Researcher: Which surface of albonoursin synthase does this nanobody cover?

Target sequence: MKFIELAEKRCSIRSFKPDPVPDVLLNEVLTAGSLAPTAKNLQPFQFIVVRAESGLDALSAAYPAPFLREAPVVIVVCVEAEKGWVRKRHDNKNYAEVDAAIAADHMTLAAADLGLGTCWIGAFDPGAVSEAMGLPDGVEPITMLPLGYPNMAGLAKIRKPLEDLVRYEHW

Starting nanobody: QVQLQESGGGLVQPGGSLRLSCAASGSSSIIYGMGWYRQPPGKQREWVATIQTSGSSKYADSVKGRFAISRDNAKNTVYLQMNDLKPEDTAVYYCNADTDFDISWGQGTQVTVSS

A model of the two together, with the target as the first chain:
Amino acid sequence: MKFIELAEKRCSIRSFKPDPVPDVLLNEVLTAGSLAPTAKNLQPFQFIVVRAESGLDALSAAYPAPFLREAPVVIVVCVEAEKGWVRKRHDNKNYAEVDAAIAADHMTLAAADLGLGTCWIGAFDPGAVSEAMGLPDGVEPITMLPLGYPNMAGLAKIRKPLEDLVRYEHW
Amino acid sequence: QVQLQESGGGLVQPGGSLRLSCAASGSSSIIYGMGWYRQPPGKQREWVATIQTSGSSKYADSVKGRFAISRDNAKNTVYLQMNDLKPEDTAVYYCNADTDFDISWGQGTQVTVSS
Repeated sequence: MKFIELAEKRCSIRSFKPDPVPDVLLNEVLTAGSLAPTAKNLQPFQFIVVRAESGLDALSAAYPAPFLREAPVVIVVCVEAEKGWVRKRHDNKNYAEVDAAIAADHMTLAAADLGLGTCWIGAFDPGAVSEAMGLPDGVEPITMLPLGYPNMAGLAKIRKPLEDLVRYEHW
Repeated sequence: QVQLQESGGGLVQPGGSLRLSCAASGSSSIIYGMGWYRQPPGKQREWVATIQTSGSSKYADSVKGRFAISRDNAKNTVYLQMNDLKPEDTAVYYCNADTDFDISWGQGTQVTVSS
């Protein structure tokens, strides 16, 4: 499959079959995330794989979307901000969240390539998810990725025309 | 926007039954799924059961075999049949719906299980 075709195929899935995700496929998804580029190769992220009922119940209480509990696996992508690269010579921007977002998106693409579905969840209460997962100080969740076989067709993508997103030479 | 209204709560003795209803109105939006959550006195809200438009349902371990979630698509209504009720089932029960990227909530209905 050409990468553009994969990018077209990957979409947010909000209905999952109950079928378990085979360990080999889960490991391929996680491996794809681990291969993401990171600033100075610092890899300032951790992936929490949640598939026990107690953990899935806790996440569903923290982010009560019905489709979240339907997925057989949820990957909580966390950032360790203290381990991120900081642009100290200029504006002190910390790139850890950028690095973790790239890793998470690699996982969404790999899942779609394998015939799995994901949904990038960002509208959660970070305190509630941190409590549910027992996150230590300095570790923040940036997204949750329910993972499973889709029980819905992909939706057509609506995107701005490319010319509205591209500038040449300057702003 | 989908508006949700719960009903059917009340006071019941241990071992009794109640049927909660959650009626959805006010929108032609697609409802991907609906769920029941509860907040026991002095505790955090917890997940109870979910049902998708496909009819697929799931239950928390604490209610498996005692509670049944169902839906009537013609009435846009989801039900929670609660059997063999126990004092620990005492809570405010909330219905929600996943209709878009936003989740709509009902106002809640009180269930009290007391001898």

Modeller: It covers the target's stretch from Y63 to E70, flanked by R14, N151 and the helical residues E53, D57 and S60. Numbering is sequential along each chain, rather than by an antibody scheme. Every structure and binding effect here is computed, not measured.

Researcher: Is binding lost with F101Y in the binder's CDR3?

Modeller: No, it's predicted to be preserved. Neither ring makes steady contact with the target, so the added hydroxyl has no evident partner. The starting design remains the incumbent, our best so far.

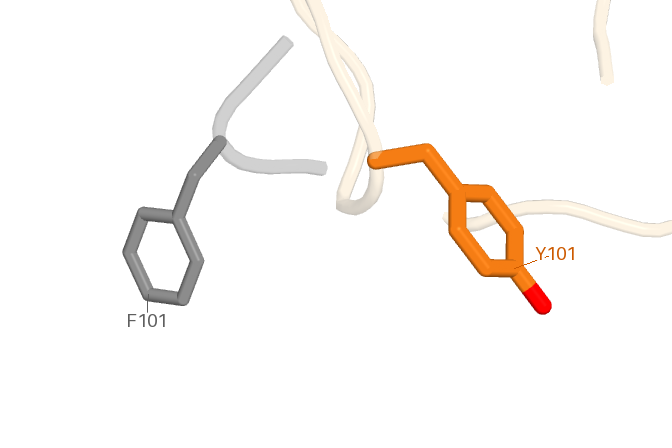
F101Y, with no target residue close enough to draw; close-ups show old side chains gray, new ones orange and target residues blue. Here and below, any dashes link polar atoms that lie close in one sampled model; a bond that most other predictions lack is treated as absent in the text.

Researcher: Tell me whether S54D in CDR2 affects binding.

Modeller: It seems to: predicted binding improves. Aspartate keeps serine's hydrogen bond to target N151. Binder Y37 loses its hydrogen bond to the target's P64 backbone, but binder Q52 gains bonds to S15, N151 and the F16 backbone. The carboxylate may help organize this polar network. This mutant becomes the incumbent.

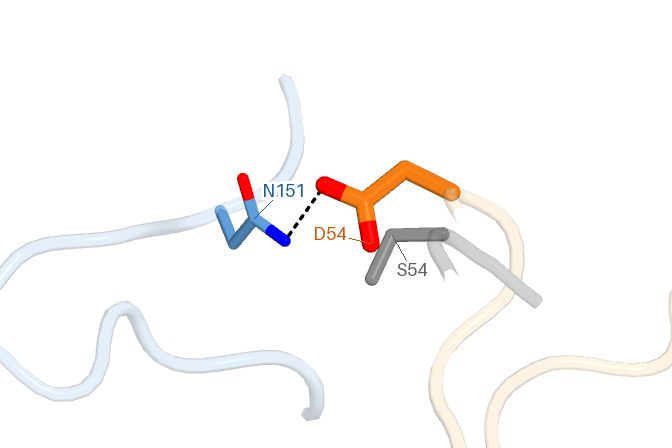
S54D beside target N151.

Researcher: Is S28I in CDR1 bad news?

Modeller: No, the prediction is good news, and I28 is kept. Neither residue touches the target steadily. Binder F101 now rests against target L155, but the contacts don't explain how.

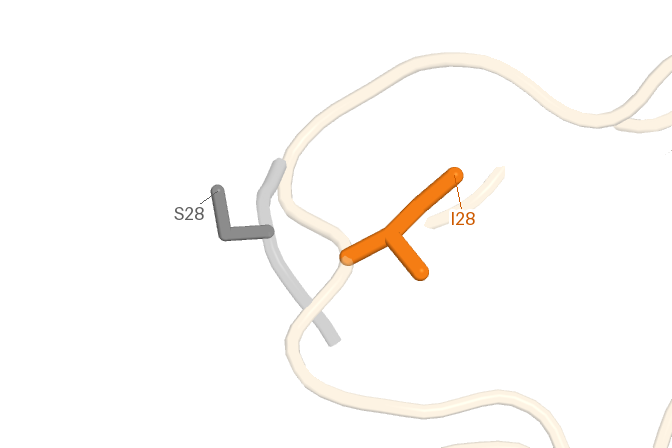
S28I, with no target residue near enough to show.

Researcher: Do we lose binding with Y32A in CDR1?

Modeller: Yes, predicted binding declines sharply, with no reliable pose. The tyrosine lies against target M152, and a methyl group probably cannot replace that broad surface. Y32 stays.

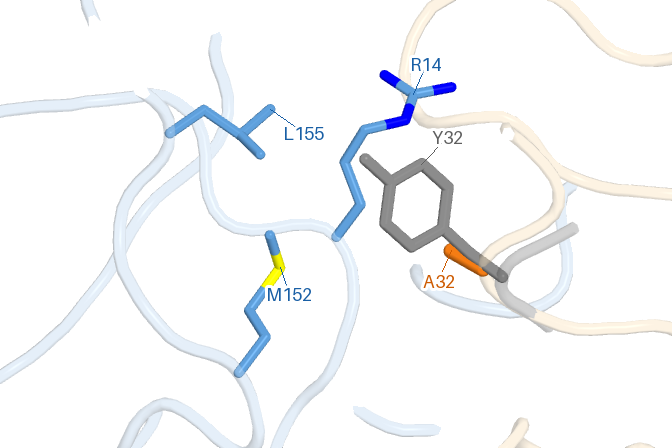
Y32A laid onto the earlier pose, with target R14, M152 and L155.

Researcher: Does G33T, next door, affect binding?

Modeller: It seems to: modelled binding weakens greatly, and the binder cannot be placed with confidence. Glycine just grazes target P66 and E70, so a branched side chain may not fit. The incumbent stands.

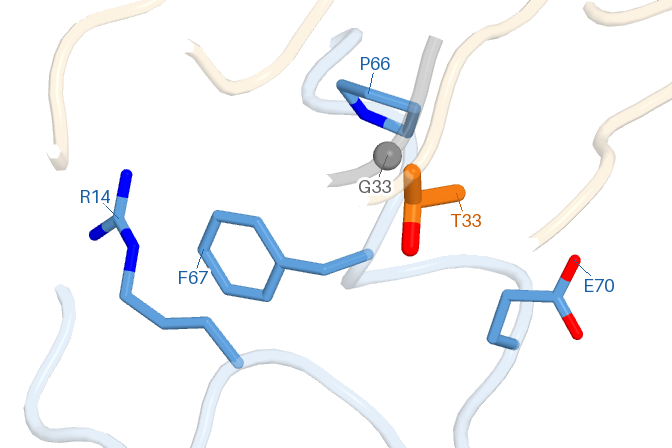
G33T near target R14, P66, F67 and E70.

Researcher: Is T53P in CDR2 bad news for binding?

Modeller: No, it's predicted to be good news. Threonine has no steady partner, whereas proline packs against target M152. Its nonpolar ring suits methionine and may also stiffen the loop. P53 joins the incumbent.

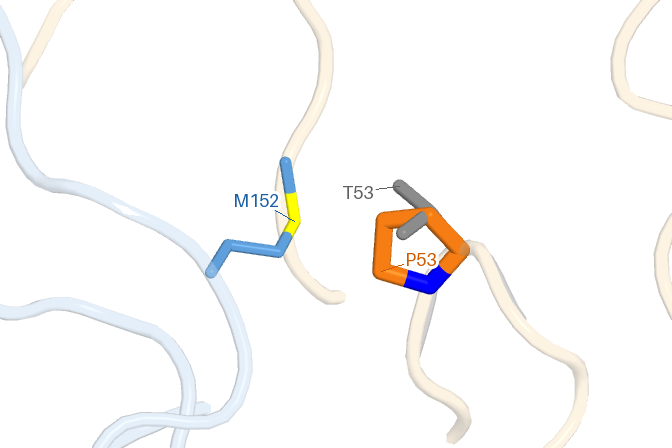
T53P beside target M152.

Researcher: Is binding lost with S56Y in CDR2 plus D98F in CDR3?

Modeller: Yes, it declines in the prediction. Y56 reaches target P18, where serine had no steady contact. F98 trades aspartate's salt bridge with target R14 for packing against R14, A65 and F67. Binder Y37 regains its backbone bond, and binder I103 adds contact with target Y63 and P64. The extra contacts don't explain the decline, and neither substitution can be blamed alone. The pair is dropped.

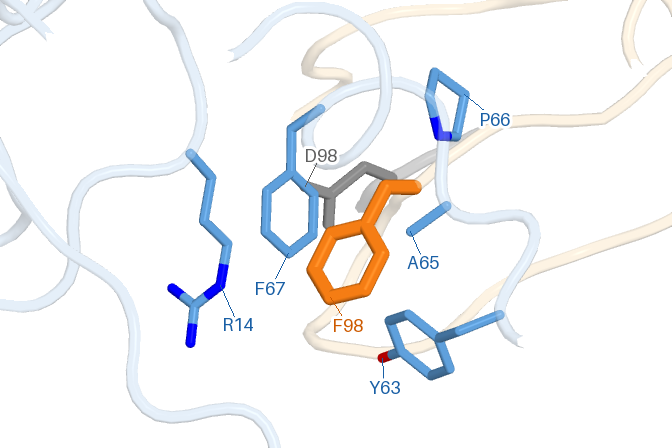
D98F among target R14, Y63, A65, P66 and F67.

Researcher: Tell me whether D98F with D100G, both in CDR3, affects binding.

Modeller: It seems to: computed binding improves. F98 again replaces the salt bridge, lying against target R14 and F67, both plausible partners for an aromatic ring. D100 had no steady contact, while G100 brushes R14. Binder Y37 and I103 make the same gains as in the last mutant, though binder Y32 leaves target M152 and F101 leaves R14 and L155. Glycine may let the loop settle differently, but the credit belongs to the pair, and both are carried forward.

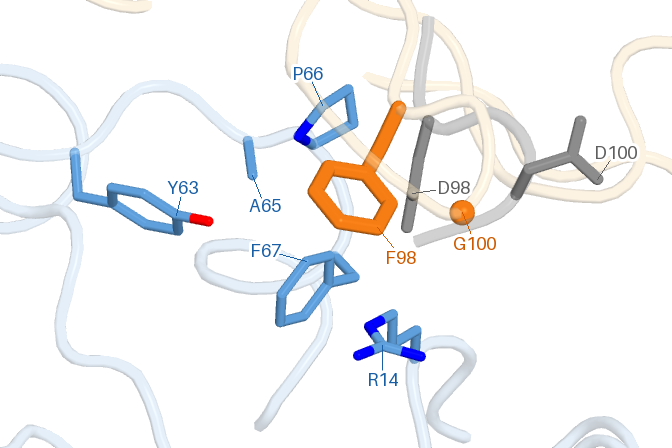
D98F and D100G, with target R14, Y63, A65, P66 and F67.

Researcher: Are I30K in CDR1 and F98L bad news?

Modeller: Yes, very bad news in the model. K30 reaches target M152, which isoleucine did not, while L98 keeps R14 but loses F67. Binder Y32 shifts from R14 to M152, Q52 loses its hydrogen bond to target E70, and I103 leaves Y63. Leucine may fill the ring's space poorly, though lysine could also be responsible. Neither is kept.

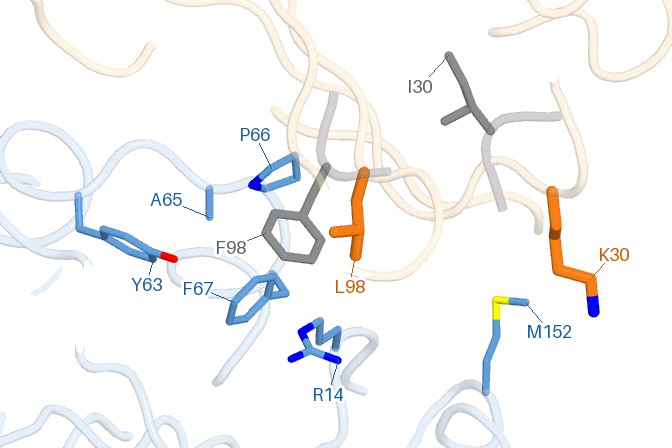
F98L and I30K, with target R14, F67, M152 and neighbors.

Researcher: Is binding lost with S57A in CDR2 plus F98D?

Modeller: No, it's expected to be about the same. Binder position 57 has no steady contact either way. D98 gives up target F67 but restores the R14 salt bridge. Binder Y32 gains M152 and L155, while the Y37 and I103 gains disappear. Aspartate and phenylalanine look like alternative ways to engage R14, which hints that D100G contributed earlier. The incumbent is unchanged.

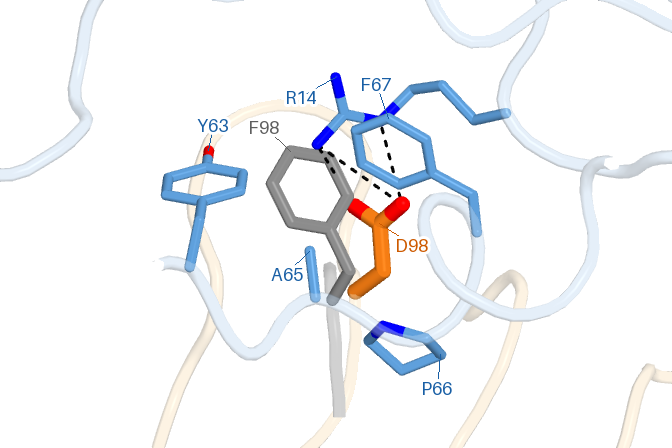
F98D among target R14, Y63, A65, P66 and F67.

Researcher: Do G33V and S56Y together affect binding?

Modeller: They seem to: predicted binding weakens drastically, with no trustworthy pose. Before the change, G33 skims target P66 and E70, and S56 skims N151. Valine may crowd the site as threonine seemed to, but Y56 also appeared in a weaker mutant, so the blame is unresolved. Both are dropped.

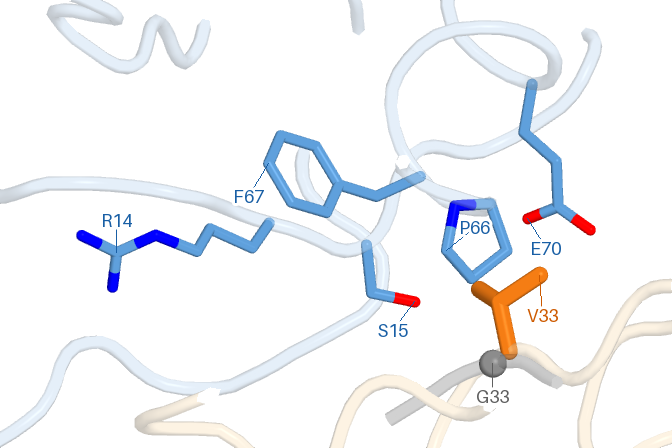
G33V near target R14, S15, P66, F67 and E70.

Researcher: Is S57A with F98N bad news?

Modeller: Yes, binding is predicted to be far worse. A57 still has no partner. N98 exchanges the ring's contacts for a hydrogen bond to the target's R14 backbone and packing on P66. Binder Y32 moves from R14 to M152, Q52 loses its bond to S15, and Y37 loses its bond to P64. This differs from the S57A and F98D mutant only at position 98, so asparagine is implicated, probably because it offers arginine neither a charge nor a ring. F98 stays.

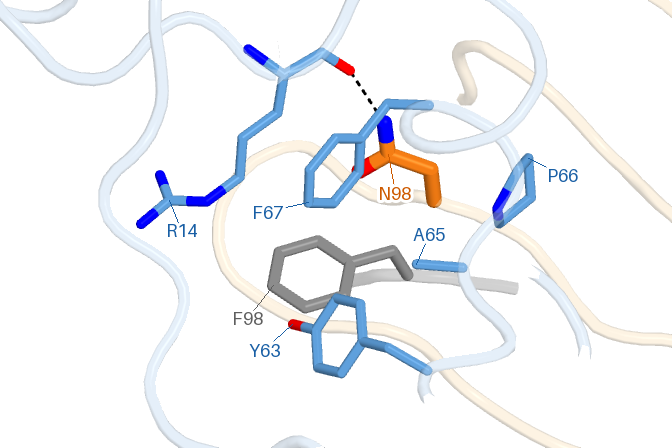
F98N among target R14, Y63, A65, P66 and F67.

Researcher: Is binding lost with I103P in CDR3?

Modeller: Yes, it declines steeply in the prediction. Proline touches target Y63, P64 and A65, just as isoleucine does, while binder Y37 switches its hydrogen bond from the P64 backbone to S60. Proline may distort the binder's backbone, since the contacts alone hardly explain so large a drop. The incumbent holds.

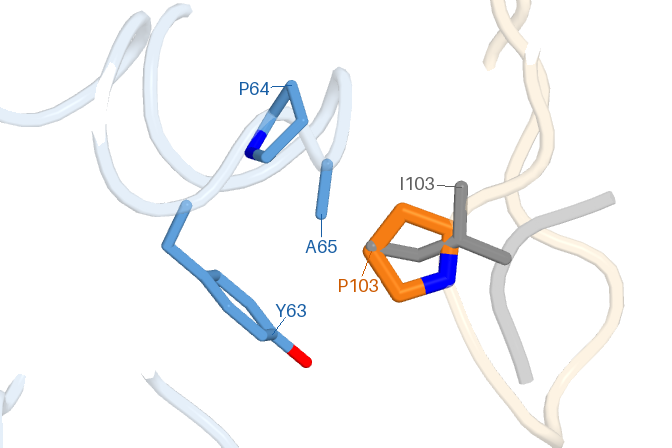
I103P against target Y63, P64 and A65.

Researcher: Tell me whether G35E in CDR1 with D54K affects binding.

Modeller: It seems to: modelled binding weakens severely, and no dependable pose emerges. G35 sits lightly against target P66, where glutamate could bury a bulky charge. Lysine reverses the charge of the residue that bonds to target N151. Either could be responsible, and neither is kept.

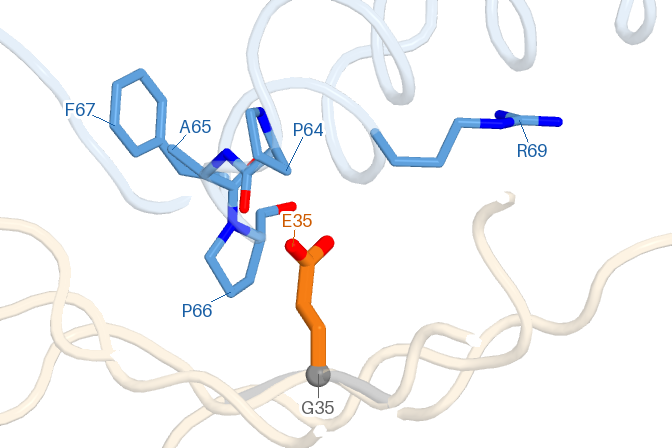
G35E laid onto the earlier pose, with target P64, A65, P66, F67 and R69.

Researcher: Is I103F bad news?

Modeller: Yes, it's predicted to bind worse, though less drastically than with proline. The ring keeps target Y63, P64 and A65, and binder Y32, F98 and F101 even add contacts. Isoleucine's shape may simply fit better, so it stays.

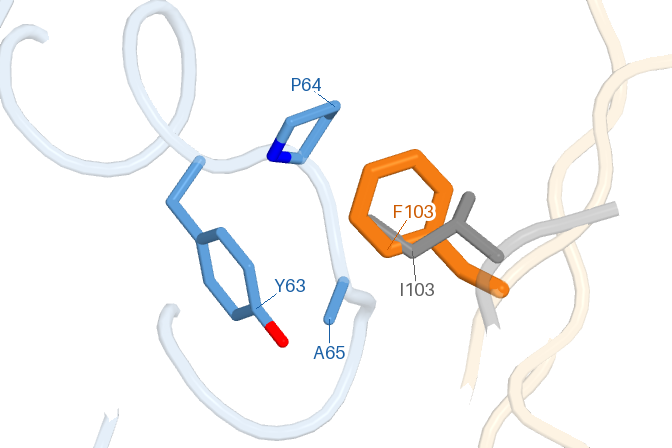
I103F against target Y63, P64 and A65.

Researcher: Is binding lost with I31N in CDR1?

Modeller: Yes, computed binding declines. Isoleucine lightly touches target M152 and L155, whereas asparagine has no steady contact, although binder Y32 picks up M152. Even glancing nonpolar cover may matter here. I31 stays.

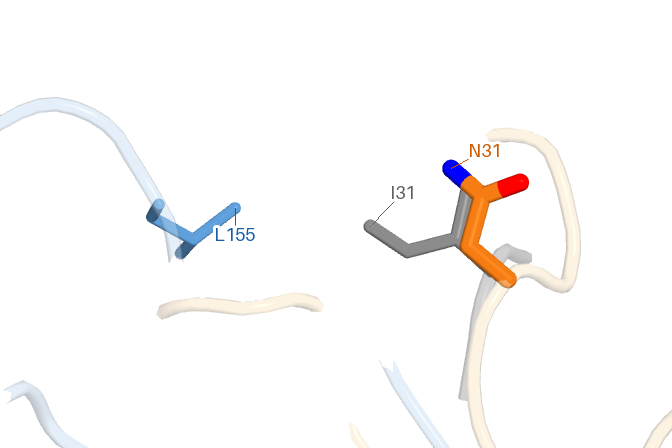
I31N near target L155.

Researcher: Which design is best overall?

Modeller: The one carrying S28I, T53P, S54D, D98F and D100G. It is predicted to bind far better than the start, with a confidently modelled interface.

Final nanobody: QVQLQESGGGLVQPGGSLRLSCAASGSISIIYGMGWYRQPPGKQREWVATIQPDGSSKYADSVKGRFAISRDNAKNTVYLQMNDLKPEDTAVYYCNAFTGFDISWGQGTQVTVSS

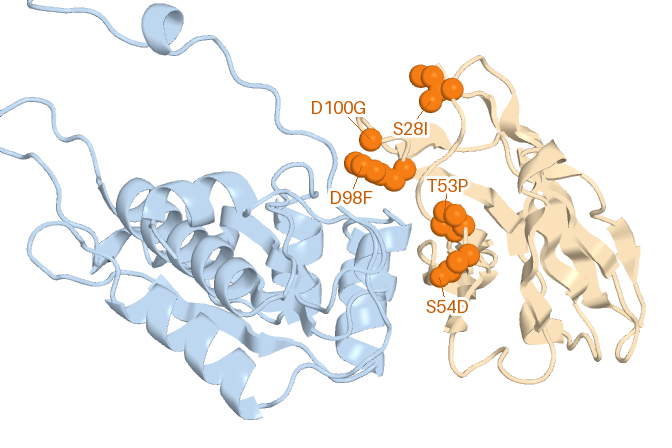
The final complex, with the target pale blue, the binder pale orange and changed side chains as orange spheres.

Researcher: What does this target want from a binder?

Modeller: The predictions favor nonpolar cover over target Y63 to F67, from binder I103 and F98, supported by the untested W105, Y37, T50 and N96. Target R14 suits binder Y32 together with phenylalanine or aspartate at 98, in a loop with G100. In CDR2, they favor Q52 and D54 hydrogen bonding around target N151, with proline between them. In CDR1, they favor isoleucine at 28 and 31 and glycine at 33.

They disfavor alanine at 32, threonine at 33, asparagine at 31 or 98, and proline or phenylalanine at 103. K30, V33, E35, K54, Y56 and L98 are suspect in the binder, but appear only in paired substitutions.